Target, 3-oxoacyl-[acyl-carrier-protein] reductase FabG: MVDLPLSGQTVLVTGATGGIGRSIALRLAELGGHPILHYRSHEDEAQALLETMGGQGTLVQADLTENDGAQRLWEAAEDRVGRIHSLVNNAGIRATARIEDDFNVWSAAWEADLRVNLRAPADLCRMAIQHFCAFDGGRIVNIASRAAQRGYTEDHMPYGASKAGLINLTKTIARSFGADGIIAIAIAPGFVRTEMAEEFIRAKGKDAAVGDVPIGEMVAPSEVAELVCFALRPEQKSLSGATLDVNGASYVR

Starting minibinder: MTILQQLMIKFDDAQGLDLGDMFKFFHREYEATASKRKAAKALKNEFGLSDDDAEELADYFEELLQ

Computed backbone of the complex, before any changes:
Amino acid sequence: MVDLPLSGQTVLVTGATGGIGRSIALRLAELGGHPILHYRSHEDEAQALLETMGGQGTLVQADLTENDGAQRLWEAAEDRVGRIHSLVNNAGIRATARIEDDFNVWSAAWEADLRVNLRAPADLCRMAIQHFCAFDGGRIVNIASRAAQRGYTEDHMPYGASKAGLINLTKTIARSFGADGIIAIAIAPGFVRTEMAEEFIRAKGKDAAVGDVPIGEMVAPSEVAELVCFALRPEQKSLSGATLDVNGASYVR
Amino acid sequence: MTILQQLMIKFDDAQGLDLGDMFKFFHREYEATASKRKAAKALKNEFGLSDDDAEELADYFEELLQ
Repeated sequence: MVDLPLSGQTVLVTGATGGIGRSIALRLAELGGHPILHYRSHEDEAQALLETMGGQGTLVQADLTENDGAQRLWEAAEDRVGRIHSLVNNAGIRATARIEDDFNVWSAAWEADLRVNLRAPADLCRMAIQHFCAFDGGRIVNIASRAAQRGYTEDHMPYGASKAGLINLTKTIARSFGADGIIAIAIAPGFVRTEMAEEFIRAKGKDAAVGDVPIGEMVAPSEVAELVCFALRPEQKSLSGATLDVNGASYVR
Repeated sequence: MTILQQLMIKFDDAQGLDLGDMFKFFHREYEATASKRKAAKALKNEFGLSDDDAEELADYFEELLQ
């Protein structure tokens, strides 16, 4: 029997039903892994994804906007599978927070972004670290953004800030728990094609979608997914603590 | 009908304004200014749009860049 690179590994993927998360789940299954597919809503889409994967995965519903949502997600996933080998924090939001908004609107946008993009991943990392220390280690891949490193727009200050916090958290985990066999890596994508962008490209052509990207195209979700799955491979230990930029040179550092 | 199809009818078909050209322009302005509002204003001026049309396009174009 040919062993696939991720055979025998169970991986929790947050926000698994769309965008980058869907591509990660699909690629993980192709490489022999067992994705735990977290979704918030749209159960029909989650079930359809699992069917596309030939049933190779486990669905878990959770709302990461809730204070204990991440804790409940991990507990439900662990109850279903027993051992989780890796965590991919991919779920995220981009709330609008304009300086001219009423303070309550501004404050709610900040709280929402920090909750979903930073605190929920931190809570999941806490659960994952405790779990991994009871076994022979494990891996964390955190999906950040080029916005975390470059800065972002005036209307989305919480997004860049939360994603920068996630990069720093990744570094802290890598430094603090390497001796426990824990590997933590951040990936910072930029200008990733969404379903809307794909529709636009089909109608107007690739050249229309690339106004300020040196490689001449937006980043494919499958390319990000391939890098995530590479980072999940057991032999990739020296990547721990890294932030891997995947943005077509639209931002360099 | 998708949002894209509606916009193509409204701009490409009805006004002869290519969404591709407008997106390229918007994207460059958006990256240069880090502001949807400034990029929308530039778009309005470059393509002779109403305020409402420029805002509608800017909202759509920003979603493509996420």

The site combined a hydrophobic patch on FabG (Phe191, Met196, Phe200), a polar loop around Glu154 and a charged rim including Arg146, Arg150 and Lys204. Below, residues numbered up to 66 are the binder's, and all higher ones are the target's. Every structure and binding outcome here was computed, not measured. Each design was made from, and compared with, the best so far, called the template.

Design 1, Ala34→Ile + Lys36→Arg, was predicted to be neutral. Ile34 traded a backbone hydrogen bond with the target's Glu154 for packing against Arg150. Arg36 reached Thr153 and Glu154 but lay near the like-charged Arg98, so gains and costs may have cancelled.

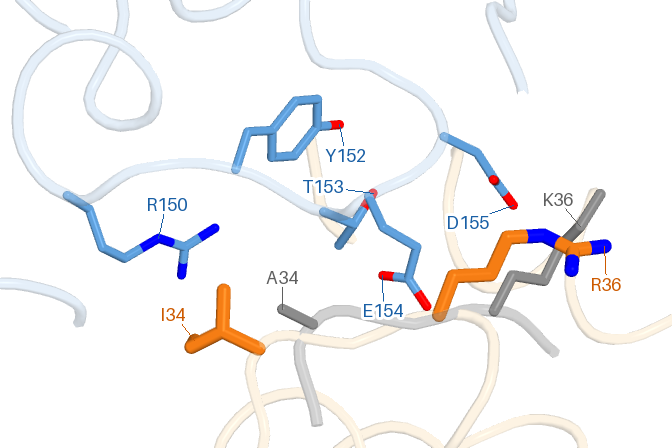
Ala34→Ile + Lys36→Arg, with old side chains gray, new ones orange, and target residues including Arg150, Thr153 and Glu154 blue. Dashes in these pictures mark polar contacts in a single prediction; the text counts only contacts that most of the models share.

Leu19→Met + Leu64→Phe left predicted binding about the same in design 2. Met19 settled against Phe200 and Lys204, while Phe64 covered the same Met196, Ala197 and Phe200 as leucine had, suggesting that either hydrophobic side chain suited this patch.

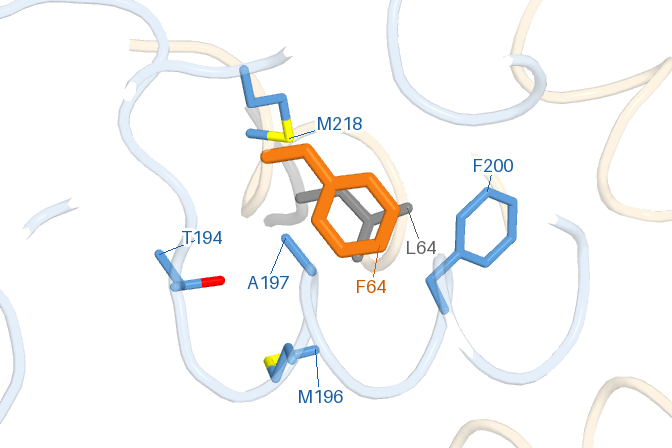
Leu64→Phe beside the target's Met196, Ala197 and Phe200.

Design 3 carried Ser35→Lys + Phe61→Asp and was predicted to bind far worse. The model could not place it reliably. Ser35 had hydrogen-bonded to Glu154, and Phe61 had grazed Phe200. Losing that bond or bringing a charge near the hydrophobic patch could have been responsible.

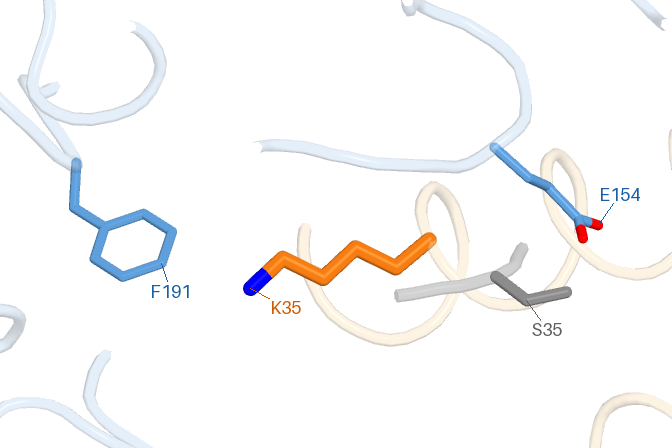
Ser35→Lys laid onto the template's pose, near the target's Glu154 and Phe191.

With His27→Tyr + Gln66→Thr, design 4 was predicted to bind better and became the template. Tyr27, in helix 2, gave up histidine's hydrogen bond to Gly211 but extended its packing from Phe191 and Gly211 to Val210. The terminal Thr66 left Arg94, paired backbones with Val192 and rested on Thr194. The larger ring, the anchored terminus or both may have helped.

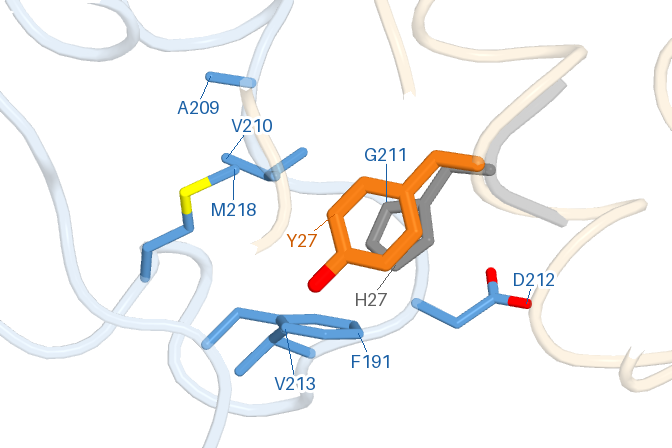
His27→Tyr among the target's Phe191, Val210 and Gly211.

In design 5, Met8→Lys + Arg28→Leu made predicted binding far weaker. Met8, in helix 1, had lain against Ala203 and Lys204, whereas lysine only brushed Ala203, perhaps repelled by Lys204. Leu28 could not replace arginine's salt bridge to Asp212.

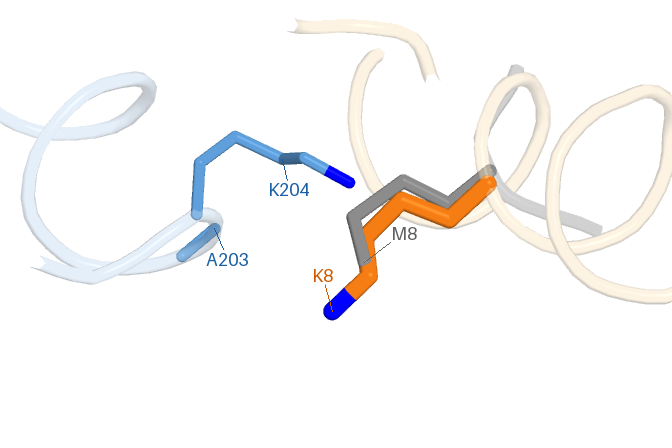
Met8→Lys next to the target's Ala203 and Lys204.

Asp12→Asn + Tyr60→Thr, design 6, was predicted to be strongly deleterious. Uncharged Asn12 lost the salt bridge to Lys204. In helix 4, Tyr60 had covered Met196 and Phe200, but the short threonine scarcely reached Met196. Either loss could have mattered.

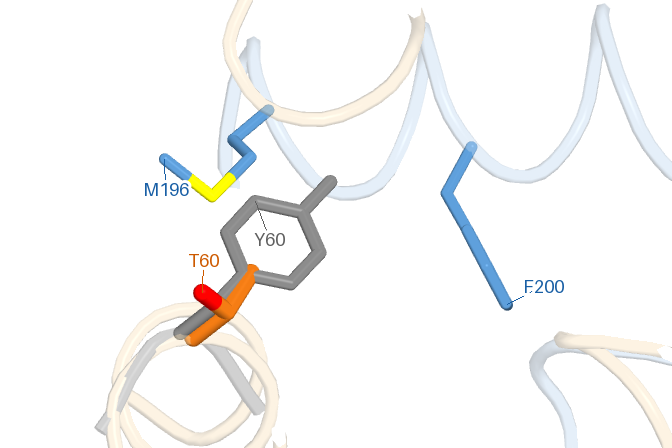
Tyr60→Thr with the target's Met196 and Phe200.

Design 7, Gly20→Phe + Lys24→Gln, was much less likely to bind, by the model. Both helix 2 positions had made only glancing contact. Now Phe20 met Phe200, Lys204 and Asp212, and Gln24 met Pro214. However, Phe23 left Ala209 and Met218, and Tyr27 left Val210, suggesting that added bulk displaced the helix.

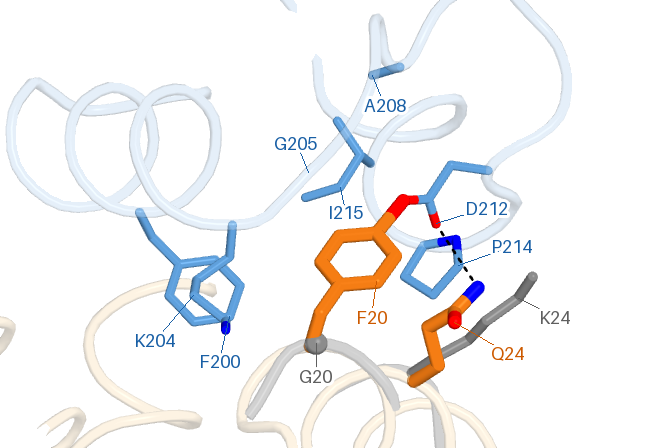
Gly20→Phe + Lys24→Gln near the target's Phe200, Lys204, Asp212 and Pro214.

Phe61→Ile + Glu63→Asp was predicted to be neutral in design 8. Ile61 lost contact with Phe200, while Asp63 stayed against Met196 as glutamate had. The ring at position 61 appeared dispensable, and design 4 remained the template.

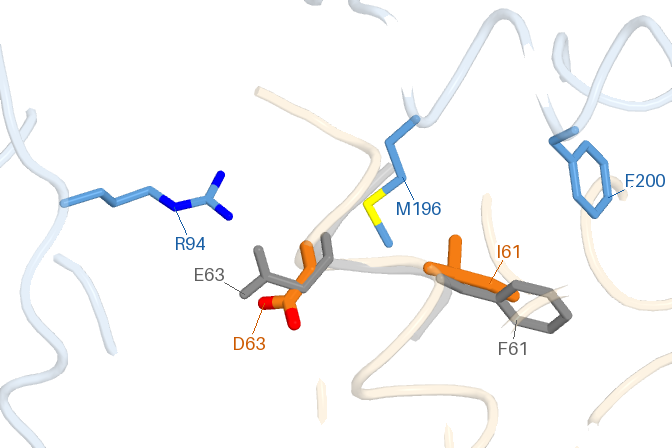
Phe61→Ile + Glu63→Asp alongside the target's Arg94, Met196 and Phe200.

For design 9, Ala34→Tyr + Leu65→Ile, predicted binding was far weaker. Tyr34 kept the backbone bond to Glu154 and added packing on Arg150. Ile65 kept Phe191 and gained Met218 but lost a backbone hydrogen bond to Arg94. Met8, Phe23 and Tyr30 also lost some packing, though the contacts did not clearly explain so large a drop.

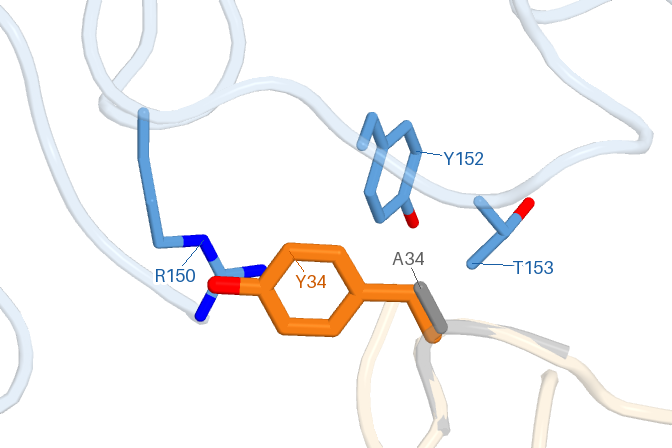
Ala34→Tyr by the target's Arg150, Tyr152 and Thr153.

Design 10 introduced Leu4→His + Asp18→Arg and was predicted to bind much worse. Leu4 had rested on Glu199 and Phe200, and the more polar histidine shifted to Phe200 and Ala203. The charge reversal at loop position 18 removed a salt bridge to Lys204, plausibly part of the cost.

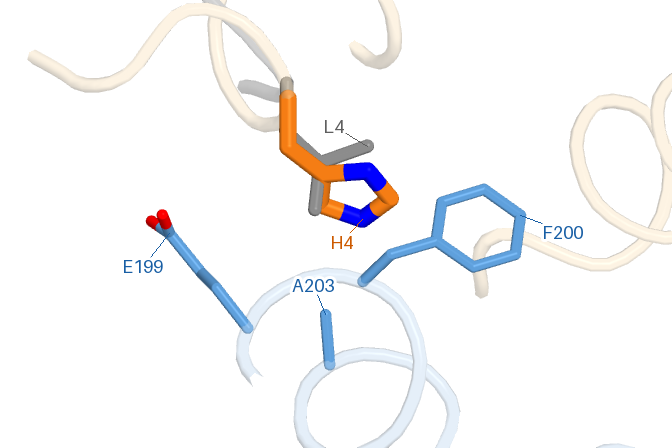
Leu4→His beside the target's Glu199, Phe200 and Ala203.

Lys36→Arg + Leu65→Gly was predicted to be deleterious in design 11. Arg36 escaped lysine's proximity to Arg98 but only skimmed Asp155. Gly65 lost the backbone bond to Arg94 and most of the packing on Phe191. Since Arg36 had been tolerated in design 1, the missing leucine seemed the likelier cause.

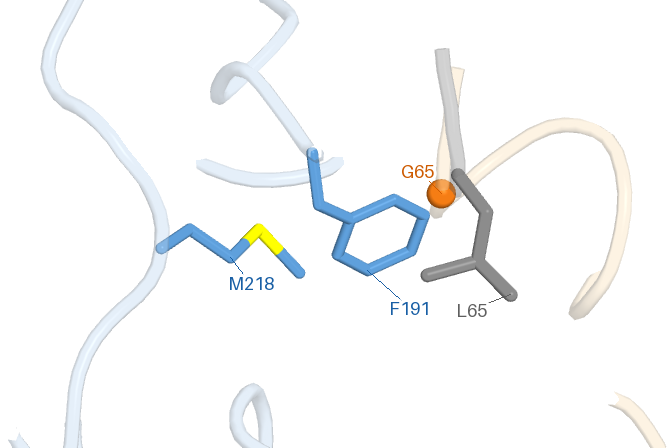
Leu65→Gly with the target's Phe191 and Met218.

Design 12, Leu4→Glu + Leu64→Glu, was far less likely to bind, by the model, which found no dependable arrangement for the complex. Both leucines had touched Phe200, with Leu4 also on Glu199 and Leu64 on Met196. Carboxylates are costly to bury and probably suited this greasy surface poorly.

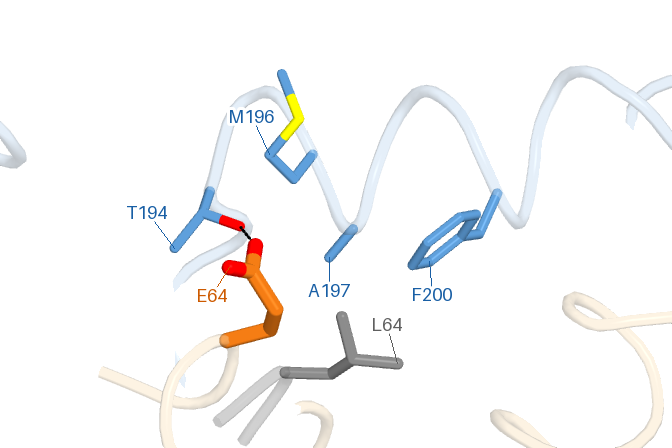
Leu64→Glu near the target's Met196, Ala197 and Phe200.

With Tyr30→Glu + Arg37→Gln, predicted binding was weaker in design 13. Glu30 kept Thr153 but lost tyrosine's hydrogen bond and packing with Tyr152. Gln37, in helix 3, still touched Glu154 but could not reproduce arginine's salt bridges to it and Glu100. Both changes plausibly loosened the hold on this loop.

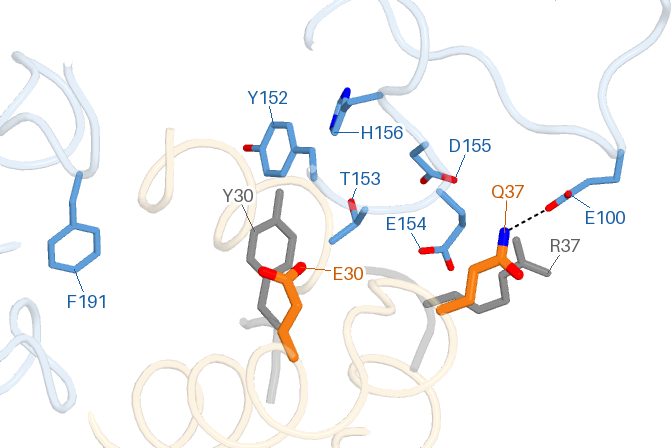
Tyr30→Glu + Arg37→Gln among the target's Glu100, Tyr152, Thr153 and Glu154.

Lys24→Arg + Lys36→Leu, design 14, was predicted to bind far worse. Arg24 packed more closely on Ala208, and Leu36 exchanged a like-charge approach to Arg98 for contacts with Thr153 and Glu154. These apparent gains did not explain the result, although Met8, Phe23 and Tyr27 each lost some packing.

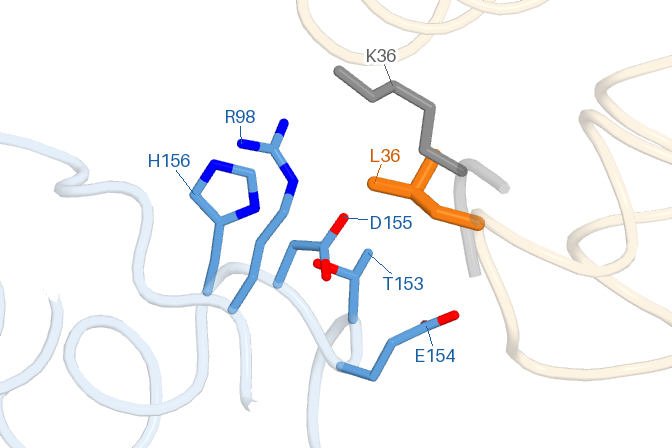
Lys36→Leu next to the target's Arg98, Thr153 and Glu154.

In design 15, Asp12→Lys + Leu19→Met was predicted to be deleterious. Lys12 put a positive charge beside Lys204, where aspartate had formed a salt bridge. Met19 lay against Lys204 as leucine had and was tolerated in design 2, pointing toward the charge reversal as the cause.

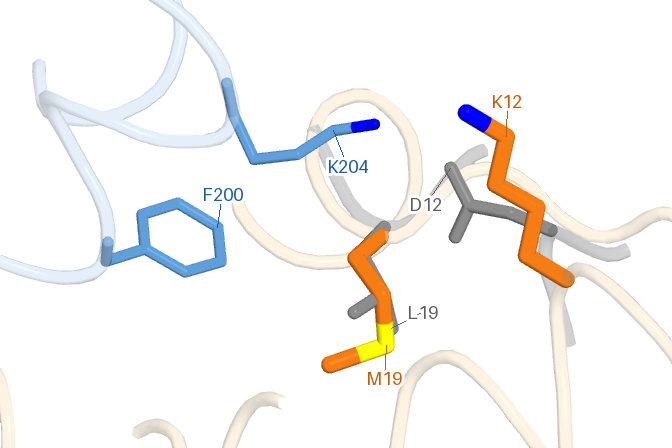
Asp12→Lys + Leu19→Met by the target's Phe200 and Lys204.

Design 16, Lys24→Asn + Phe61→Met, was predicted to bind better and became the template. Lys24 had only grazed Asp207 and Ala208, whereas Asn24 hydrogen-bonded to the backbones of Asp207, Ala208, Val210 and Gly211. Met61 lost contact with Phe200. The short amide's fit to exposed backbone seemed the likelier benefit, though neither substitution was tested alone.

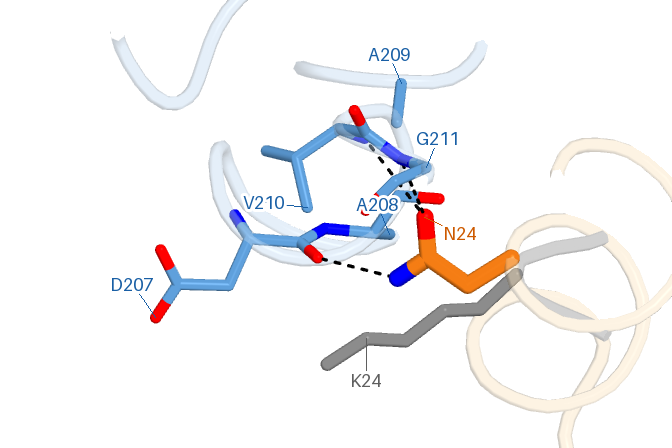
Lys24→Asn alongside the target's Asp207 through Gly211.

Design 16 was the best overall, carrying Lys24→Asn + His27→Tyr + Phe61→Met + Gln66→Thr, and was predicted to bind far better than the start.

Final sequence: MTILQQLMIKFDDAQGLDLGDMFNFFYREYEATASKRKAAKALKNEFGLSDDDAEELADYMEELLT

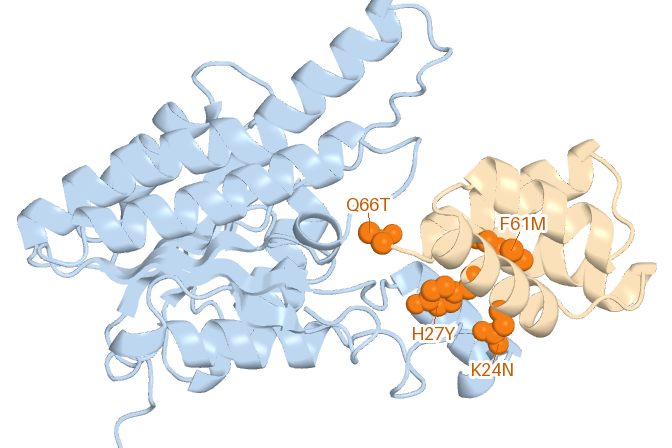
The final complex, with the target pale blue, the binder pale orange and the substituted side chains as orange spheres.

The predictions favored hydrophobic cover for the target's Phe200 and Met196, supplied by binder residues Leu4, Leu19, Phe23, Tyr60 and Leu64, and for Phe191, supplied by Tyr27, Tyr30 and Leu65. Around these they favored matched charges: Asp12 and Asp18 facing Lys204, Glu31 facing Arg146 and Arg150, and Arg37 facing Glu100 and Glu154. Predicted gains came with a short amide at 24, a larger aromatic ring at 27 and threonine at 66, while position 61 accepted other hydrophobic residues. Because substitutions came in pairs, individual roles remained inferences. The predictions argued against charges on the hydrophobic patch, small residues at 60 and 65, bulk at 20, and removing the acidic partners of Lys204.